Researcher: The target is a gamma-glutamylcyclotransferase AIG2-like domain-containing protein from an Acidobacteriota bacterium: MPCAHRHTRSPPRTYPGHRRPRNPRAQAWREPELGCDAVRKNRGTPVGRDKVGPRRERLFVYGTLRRGFALHPLLRKLAVRYVGRGKIQGHLYDLGRFPGAVPSSSPQNKITGEVYELSNPDKQLEELDRAEEYHREQPRNSLFVRRLSLVRLENGRRFKAWVYFLPRRPSKARPIHDGDYAKTHPRRF

The starting nanobody, numbered sequentially, is: QVQLVESGGGSVQAGGSLRLSCAASGQTSFLLTVGWFRQAPGKEREGVAALSLVFGDPYYADSVKGRFTVSLDNAKNTVYLQMNSLKPEDTALYYCAASIRFVRDFRPPSEYDYWGQGTQVTVSA

Backbone model:
Amino acid sequence: MPCAHRHTRSPPRTYPGHRRPRNPRAQAWREPELGCDAVRKNRGTPVGRDKVGPRRERLFVYGTLRRGFALHPLLRKLAVRYVGRGKIQGHLYDLGRFPGAVPSSSPQNKITGEVYELSNPDKQLEELDRAEEYHREQPRNSLFVRRLSLVRLENGRRFKAWVYFLPRRPSKARPIHDGDYAKTHPRRF
Amino acid sequence: QVQLVESGGGSVQAGGSLRLSCAASGQTSFLLTVGWFRQAPGKEREGVAALSLVFGDPYYADSVKGRFTVSLDNAKNTVYLQMNSLKPEDTALYYCAASIRFVRDFRPPSEYDYWGQGTQVTVSA
């Protein structure tokens, strides 16, 4: 059965501490039927195989979606699976309540983050797009845009994952030179 | 918190110019948008201009395009509204407002979290 999906108006996106948005997006995610029909996972097949299955989509997060930060509960609610820590190429900026990344072709500019596997990417990404203010039909009028980027895990594995980037370099922001939001923001809202 | 203080209002003849200032203090690093609003007697408050603090994009209501310019002095934490070719219908109390949210439509007052007390602009014929 297809899962019903909730629409929402163009919500703001800041993570509040002191103000009331139109109903804070840090909560009140209305989930469609996540996980509907995830029948049997393991088969008691005597020999499990690493046969290549369907394409696996992954998400790389570097800011407030990371473990220990304000938006991480959204990832738990969406039931994504943690894969590992890794890095992408890019420049990281501090925007106050959250960071933002801009792509870079320079191998010296790296961003540290976490990778999660998406079990239902169409629905999970739709919810994440809403939270990140990505409007696919109006990317110019979006806070973040979503692109595939090459991730290198700490264990050496490499693959493409979805990443939310700023659509352009911010005009007023401080660089996070070591590329790791958690080293400079150890529990800020 | 954030405090916004407007200044630069006054009286001017039609065709003249004024520059309004909005000095921001407090936790200003969290602000994403600054907007300018005006309210004439007996009318509702309306958005006239805004500036994205994330990307630097300015926005203007149609009634002021080409006459008003919004800008930022980052070192002074101050946003300006340069008003040229002023008309009597520009007479209003002008407010600075700021938001910690990404604002897609700059005009509704409900999108803004902090407000100044206003500065009067009077344009005589």
């Amino acid at each position: 059965m297809p899962c019903a999906h909730r629409h929402t108006r163009s919500p703001p996106r800041t993570y509040p501490g002191h103000r009331r948005p139109r109903n804070p997006r840090a909560q009140a995610w209305r989930e469609p039927e996540l996980g509907c029909d995830a029948v049997r996972k393991n088969r008691g097949t005597p020999v499990g195989r690493d046969k290549v299955g369907p394409r696996r989509e992954r998400l790389f997060v570097y800011g407030t979606l990371r473990r220990g930060f304000a938006l991480h509960p959204l990832l738990r609610k969406l039931a994504v699976r943690y894969v590992g820590r890794g890095k992408i190429q890019g420049h990281l900026y501090d925007l106050g309540r959250f960071p933002g990344a801009v792509p870079s072709s320079s191998p010296q500019n790296k961003i540290t983050g976490e990778v999660y596997e998406l079990s239902n990417p169409d629905k999970q990404l739709e919810e994440l797009d809403r939270a990140e203010e990505y409007h696919r039909e109006q990317p110019r009028n979006s806070l973040f845009v979503r692109r595939l980027s090459l991730v290198r895990l700490e264990n050496g594995r490499r693959f493409k994952a979805w990443v939310y980037f700023l659509p352009r370099r911010p005009s007023k922001a401080r660089p996070i030179h070591d590329g790791d939001y958690a080293k400079t923001h150890p529990r800020r809202f | 918190q954030v405090q916004l203080v407007e200044s630069g209002g006054g009286s001017v003849q039609a065709g003249g110019s004024l520059r309004l200032s909005c000095a921001a203090s407090g936790q200003t690093s969290f602000l994403l948008t600054v907007g300018w609003f005006r309210q004439a007697p007996g009318k509702e408050r309306e958005g006239v201009a805004a500036l994205s603090l994330v990307f630097g994009d300015p926005y203007y209501a149609d009634s002021v395009k080409g006459r008003f310019t919004v800008s930022l002095d980052n070192a002074k934490n101050t946003v300006y509204l340069q008003m040229n070719s002023l008309k009597p219908e520009d007479t209003a109390l002008y407010y600075c407002a700021a938001s910690i949210r990404f604002v897609r439509d700059f005009r509704p007052p409900s999108e803004y979290d902090y407000w100044g007390q206003g500065t009067q602009v009077t344009v005589s014929a």

Modeller: Every structure and binding effect here is a prediction; none of these binders has been made or tested.

Researcher: The first round changes the binder's Arg101 to Pro and Arg104 to Pro, both in CDR3. Arg101 lies against the target's Pro21 and like-charged Arg19, while Arg104 rests on its His135 and hydrogen-bonds to Gln138. What happens?

Modeller: The pair is predicted to be severely damaging, and no reliable pose emerges. Proline restricts the backbone and lacks an amide hydrogen, so two may distort the loop.

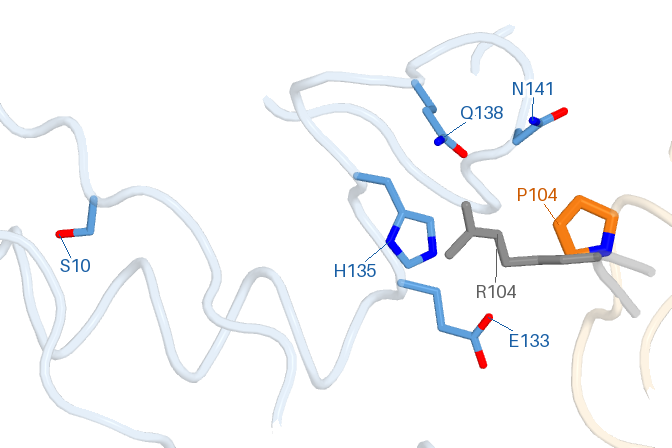
Arg104 to Pro near the target's His135 and Gln138, with the old side chain gray, the new one orange and target residues blue. Here and below, any dashes link polar atoms that lie close in one sampled model; some don't hold up in repeat predictions, and the text doesn't count them.

Researcher: What about Arg104 to His, with Asp113 to Tyr? Asp113, also in CDR3, forms a salt bridge with the target's Arg19.

Modeller: Predicted binding is essentially unchanged. The binder shifts, His104 meets the target's Asn141, and Tyr113 finds no lasting partner. Neither original side chain seems indispensable.

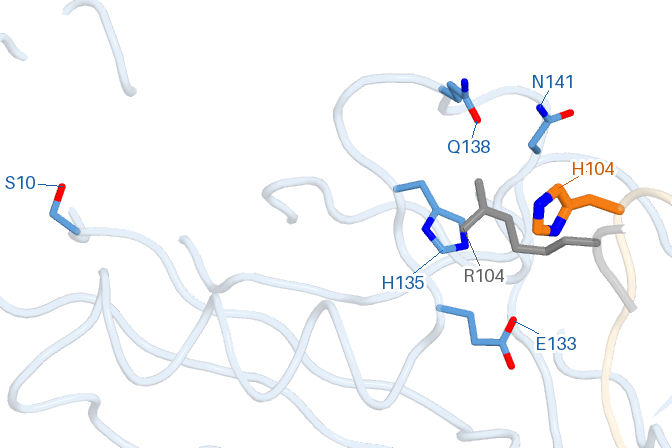
Arg104 to His, beside the target's His135, Gln138 and Asn141.

Researcher: Next come Phe55 to His in CDR2 and Phe102 to Asp in CDR3. Phe55 sits against the target's Leu143, Leu166, Pro167 and Arg168, and Phe102 against its Asn141, Ser142 and Leu143.

Modeller: That variant ranks far lower and cannot be placed with confidence. Polar replacements probably suit the greasy patch around the target's Leu143 poorly, though either could be responsible.

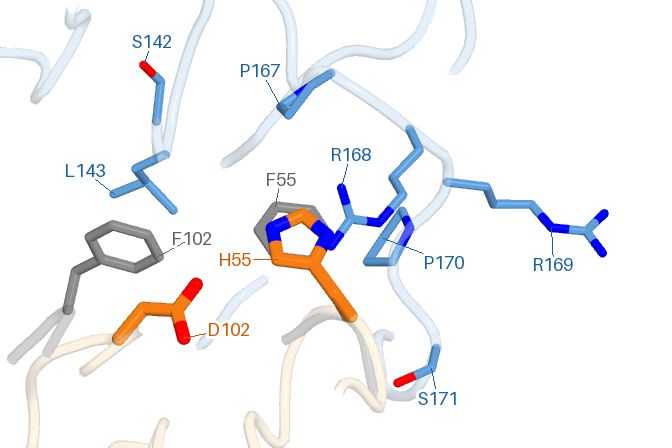
Phe55 to His and Phe102 to Asp, with the target's Ser142, Leu143, Pro167 and Arg168.

Researcher: Suppose that same Phe55 goes to Ile, and the salt-bridging Asp113 to Phe?

Modeller: Predicted affinity falls sharply, again without a dependable pose. Since an aromatic residue at 113 was tolerated earlier, suspicion falls on Ile55, whose branched shape may not replace a flat ring.

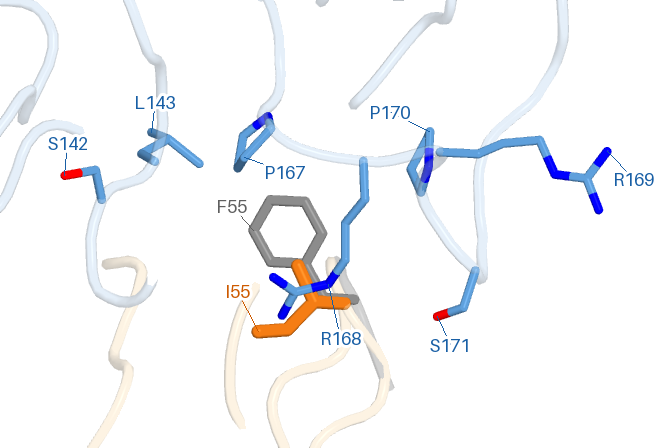
Phe55 to Ile, near the target's Leu143, Pro167 and Arg168.

Researcher: How about Ser29 to Ala in CDR1, with Arg101 to Asn? Ser29 grazes the target's Leu95 and Gly96, and Arg101 is the residue beside its Arg19.

Modeller: These are predicted to be tolerated, with no real gain. In a shifted pose, Ala29 also brushes the target's Arg174, while Asn101 has no regular contact. Relief of charge repulsion may be offset by lost packing.

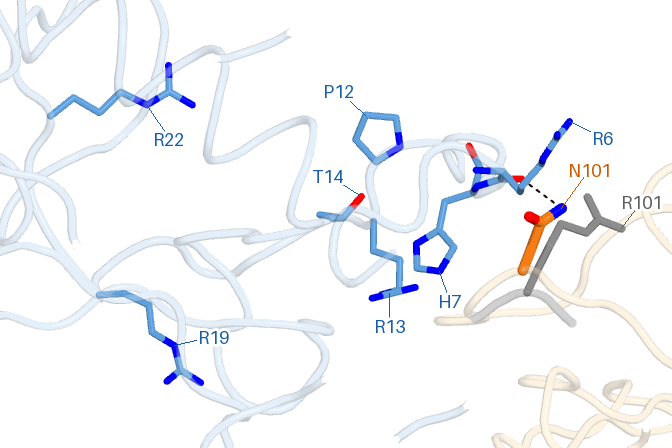
Arg101 to Asn, with the target's Arg13, Arg19 and Arg22.

Researcher: And Gln27 to Arg with Phe30 to Met, both in CDR1? Gln27 has no stable contact, and Phe30 covers the target's Gly96 and Arg97.

Modeller: The ranking hardly moves, although the pose does. Arg27 stays unengaged and Met30 keeps only the target's Arg97, suggesting the ring is dispensable.

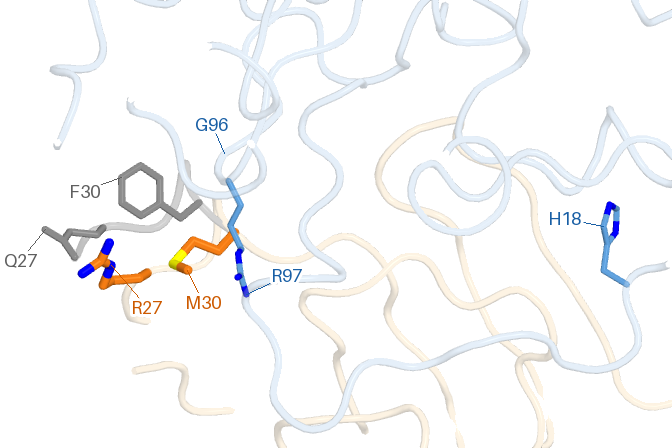
Phe30 to Met and Gln27 to Arg, with the target's His18, Gly96 and Arg97.

Researcher: Another round takes that Phe30 to Gly, and Phe106 to Pro. Phe106, in CDR3, makes no consistent contact.

Modeller: This ranks higher and becomes the running best, carrying both mutations forward. The binder repositions: Gly30 just skims the target's Arg97, Pro106 has no steady partner, and Arg104 adds the target's Asn141. Glycine may free CDR1, or proline may steady CDR3; the contacts don't settle which.

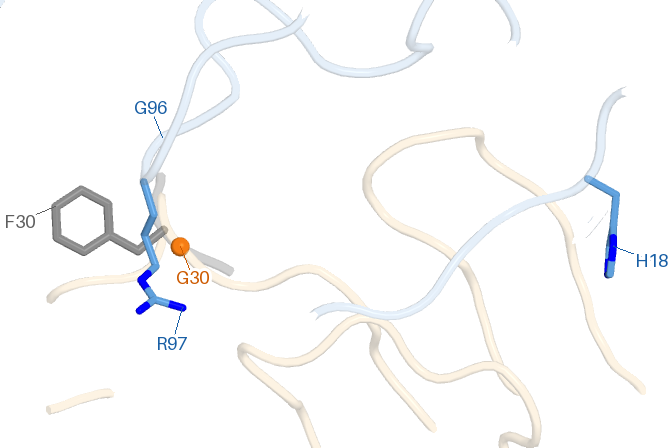
Phe30 to Gly, beside the target's His18, Gly96 and Arg97.

Researcher: From there, what of Gly30 to Ser and Arg104 to Pro? Gly30 is barely engaged, whereas Arg104 reaches the target's His135, Gln138 and Asn141.

Modeller: Predicted binding is reduced. The pose changes, and Ser30 leans on the target's Arg97, but Pro104 holds none of arginine's contacts, a plausible source of the loss.

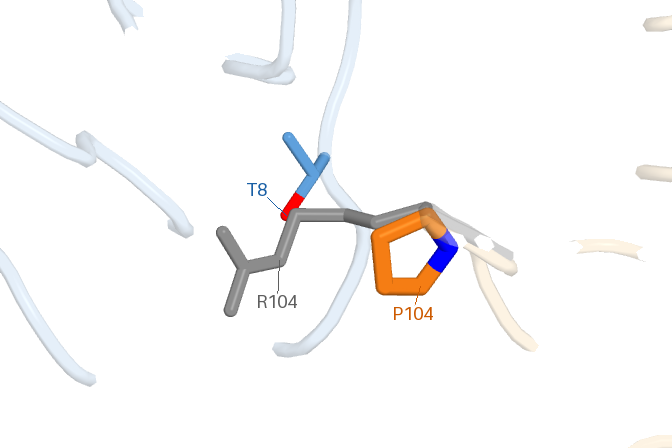
Arg104 to Pro, with the target's Thr8.

Researcher: What if Arg101 goes to Pro and Val103 to Gln? Neither CDR3 residue touches the target consistently in the running best.

Modeller: Together they are predicted to destabilize the complex greatly. The binder moves, with Pro101 grazing the target's Tyr15 and Gln103 unengaged. Contacts explain little here. Asparagine was tolerated at 101, so proline may be straining the loop beside Phe102.

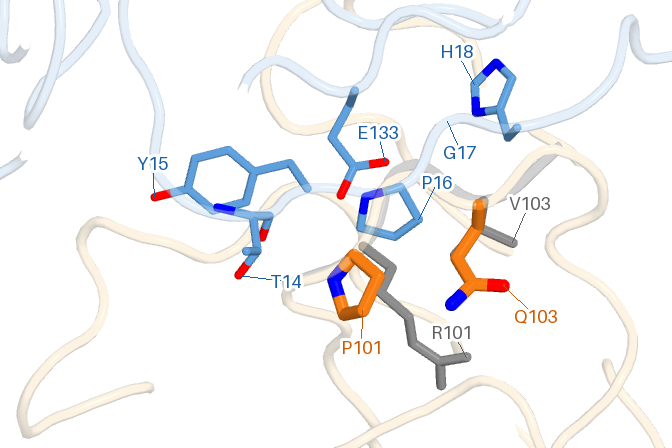
Arg101 to Pro and Val103 to Gln, near the target's Tyr15, Pro16 and Glu133.

Researcher: Now take Gly56 to Asp in CDR2, with Phe102 to Glu. Gly56's backbone hydrogen-bonds to the target's Ser171, and Phe102 contacts its Gly17, Ser142 and Leu143.

Modeller: Predicted affinity drops steeply, and no convincing pose remains. Although the target is rich in arginine, an acid at 102 probably pays for burial near its Leu143 and Glu133. Asp56 could also disturb the CDR2 turn.

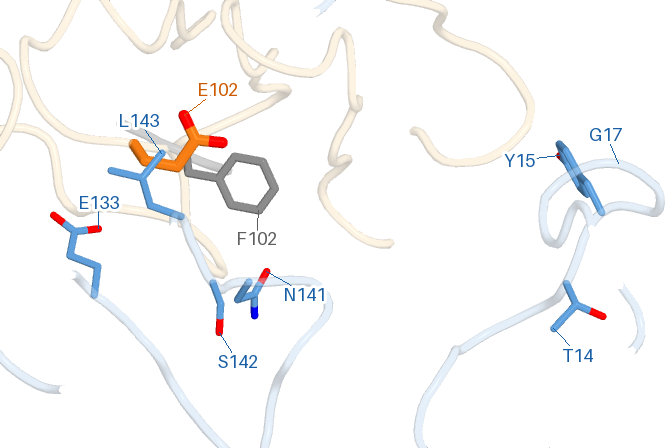
Phe102 to Glu, with the target's Gly17, Glu133, Ser142 and Leu143.

Researcher: How do Gly30 to Ile and Phe55 to Leu fare? Gly30 skims the target's Arg97, while Phe55 lies on its Leu143, Pro167 and Arg168, with a backbone hydrogen bond to Arg168.

Modeller: They rank lower. Ile30 presses on the target's Arg97, and Leu55 keeps Pro167 and Arg168 but loses Leu143. As the binder shifts, the bond to the target's Ser171 from Gly56 gives way to one from Leu53. Leucine may lack the ring's reach.

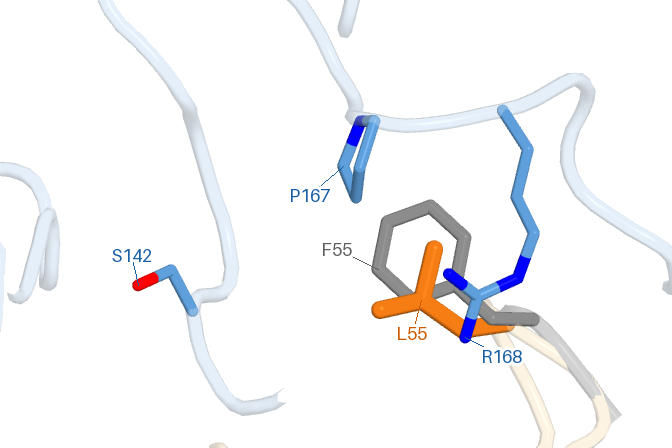
Phe55 to Leu, beside the target's Ser142, Pro167 and Arg168.

Researcher: Then there is Thr28 to Val in CDR1, with Val54 to Phe in CDR2. Thr28 lightly touches the target's Lys172, and Val54's backbone hydrogen-bonds to its Ser171.

Modeller: The combination is predicted to be highly damaging, leaving the pose uncertain. Backbone bonds need a close approach, which a bulky ring may block, though Val28 could contribute.

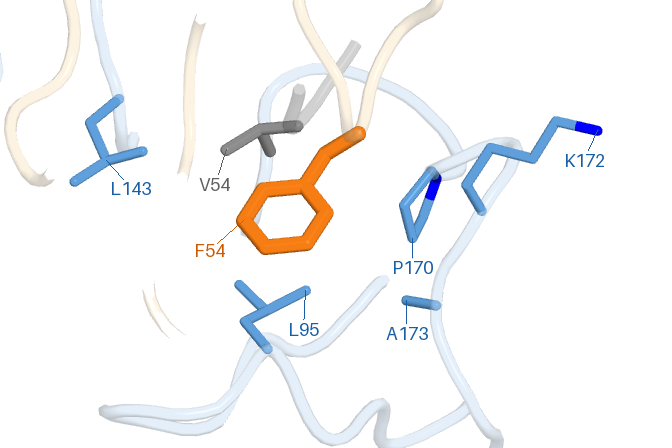
Val54 to Phe, among the target's Leu95, Leu143, Pro170 and Lys172.

Researcher: What about Leu32 to Met and Thr33 to Val in CDR1? Leu32 rests on the target's Phe98, and Thr33 has no regular partner.

Modeller: Predicted binding is improved, so both enter the running best. In an adjusted pose, Met32 spans the target's Phe98 and Leu143, and Val33 meets its Trp29. Methionine's flexible reach and valine's nonpolar surface may each help.

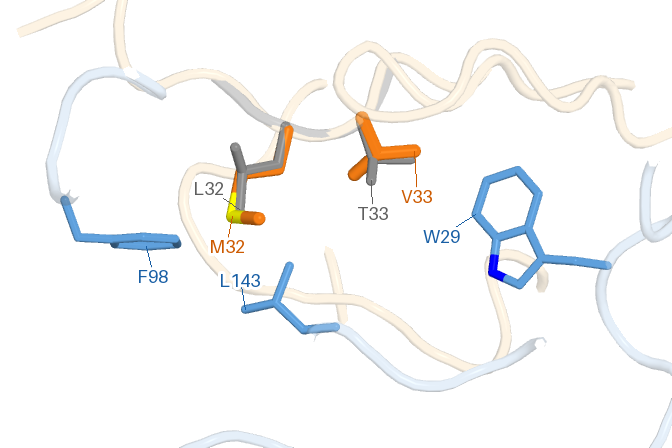
Leu32 to Met and Thr33 to Val, with the target's Trp29, Phe98 and Leu143.

Researcher: On that design, what follows from Gly30 to Asp and Phe55 to Leu? Gly30 still grazes the target's Arg97, and Phe55 covers its Leu143, Leu166, Pro167 and Arg168.

Modeller: The result ranks much lower. Asp30 lies against the target's Arg97, but Leu55 loses both leucines, and the displaced binder drops Gly56's bond to the target's Ser171. This again suggests position 55 needs phenylalanine's breadth, though Asp30 may share the blame.

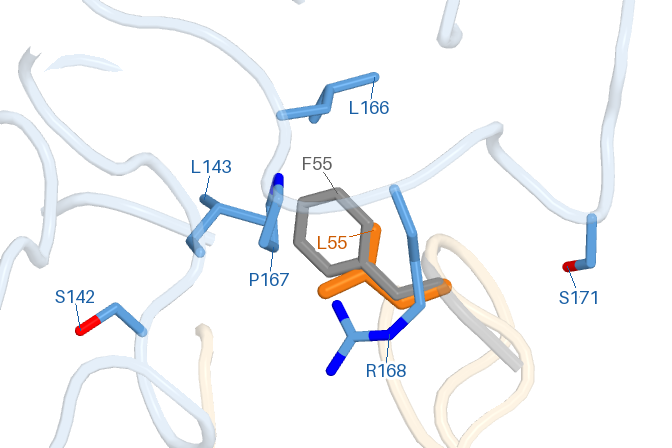
Phe55 to Leu, near the target's Leu143, Leu166, Pro167 and Arg168.

Researcher: And Val33 to Ala, with Glu111 to Ala in CDR3? Val33 contacts the target's Trp29, while Glu111 holds nothing steadily.

Modeller: This is predicted to be advantageous, and both join the running best. Neither alanine has a lasting contact, but the binder's Val103 now meets the target's Trp29. A smaller residue at 33 may make room for that tryptophan; Ala111's part is unclear.

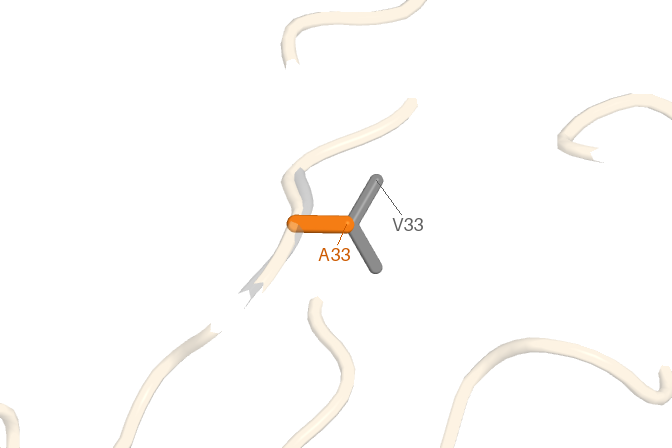
Val33 to Ala, with no target residue near enough to be drawn.

Researcher: Consider Arg104 to Pro with Arg107 to Glu. Arg104 rests on the target's His135, hydrogen-bonds to Gln138 and has a backbone bond to Asn141. Arg107, also in CDR3, is unengaged.

Modeller: Predicted affinity falls a long way. Pro104 only brushes the target's Asn141, and Glu107 finds no partner. The binder shifts, and its Ala50, Ser52 and Tyr59 leave the target's Trp29. Since histidine was tolerated at 104, proline's backbone is a likely culprit.

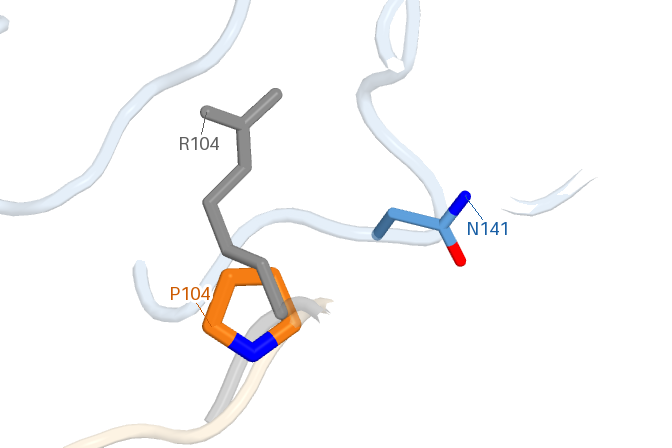
Arg104 to Pro, beside the target's Asn141.

Researcher: What about Gly56 to Ser and Asp105 to Phe? Gly56 has its backbone bond to the target's Ser171, and Asp105, in CDR3, has no steady contact.

Modeller: They are predicted to destabilize the complex badly. Ser56 hydrogen-bonds to the target's Ser171 and Phe105 stays unengaged, but the pose moves and Ala50, Ser52 and Tyr59 again lose the target's Trp29. Either mutation might reshape its loop.

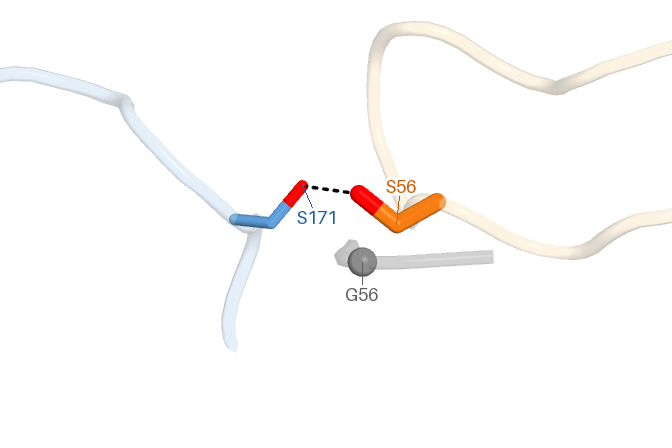
Gly56 to Ser, next to the target's Ser171.

Researcher: Which design is best overall?

Modeller: The one carrying Gly30, Met32, Ala33, Pro106 and Ala111. It ranks far higher than the start, with a confidently predicted interface: QVQLVESGGGSVQAGGSLRLSCAASGQTSGLMAVGWFRQAPGKEREGVAALSLVFGDPYYADSVKGRFTVSLDNAKNTVYLQMNSLKPEDTALYYCAASIRFVRDPRPPSAYDYWGQGTQVTVSA

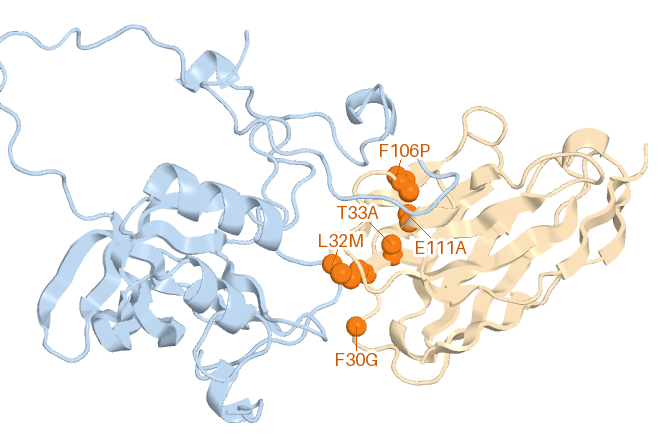
The whole final complex, with the target pale blue, the binder pale orange and side chains differing from the start as orange spheres.

Researcher: What does this target want from a binder?

Modeller: The predictions favor hydrophobic cover around the target's Leu143, from the binder's Phe55, Phe102 and a flexible Met32 that also reaches the target's Phe98. In CDR2, they favor a compact Val54 and Gly56 with backbones bonded to the target's Ser171, and an acidic Asp57 paired with its Arg168. Binder position 104 suits a polar residue that can reach the target's Asn141. The target's Trp29 is met by the binder's Ala50, Ser52, Tyr59, Val103 and Pro106, and the best design keeps positions 30 and 33 small.

Because mutations came in pairs, individual blame remains inferred. Still, the predictions argue against proline at 101 or 104, acids at 102, replacing Phe55 or Gly56, and a bulky ring at 54.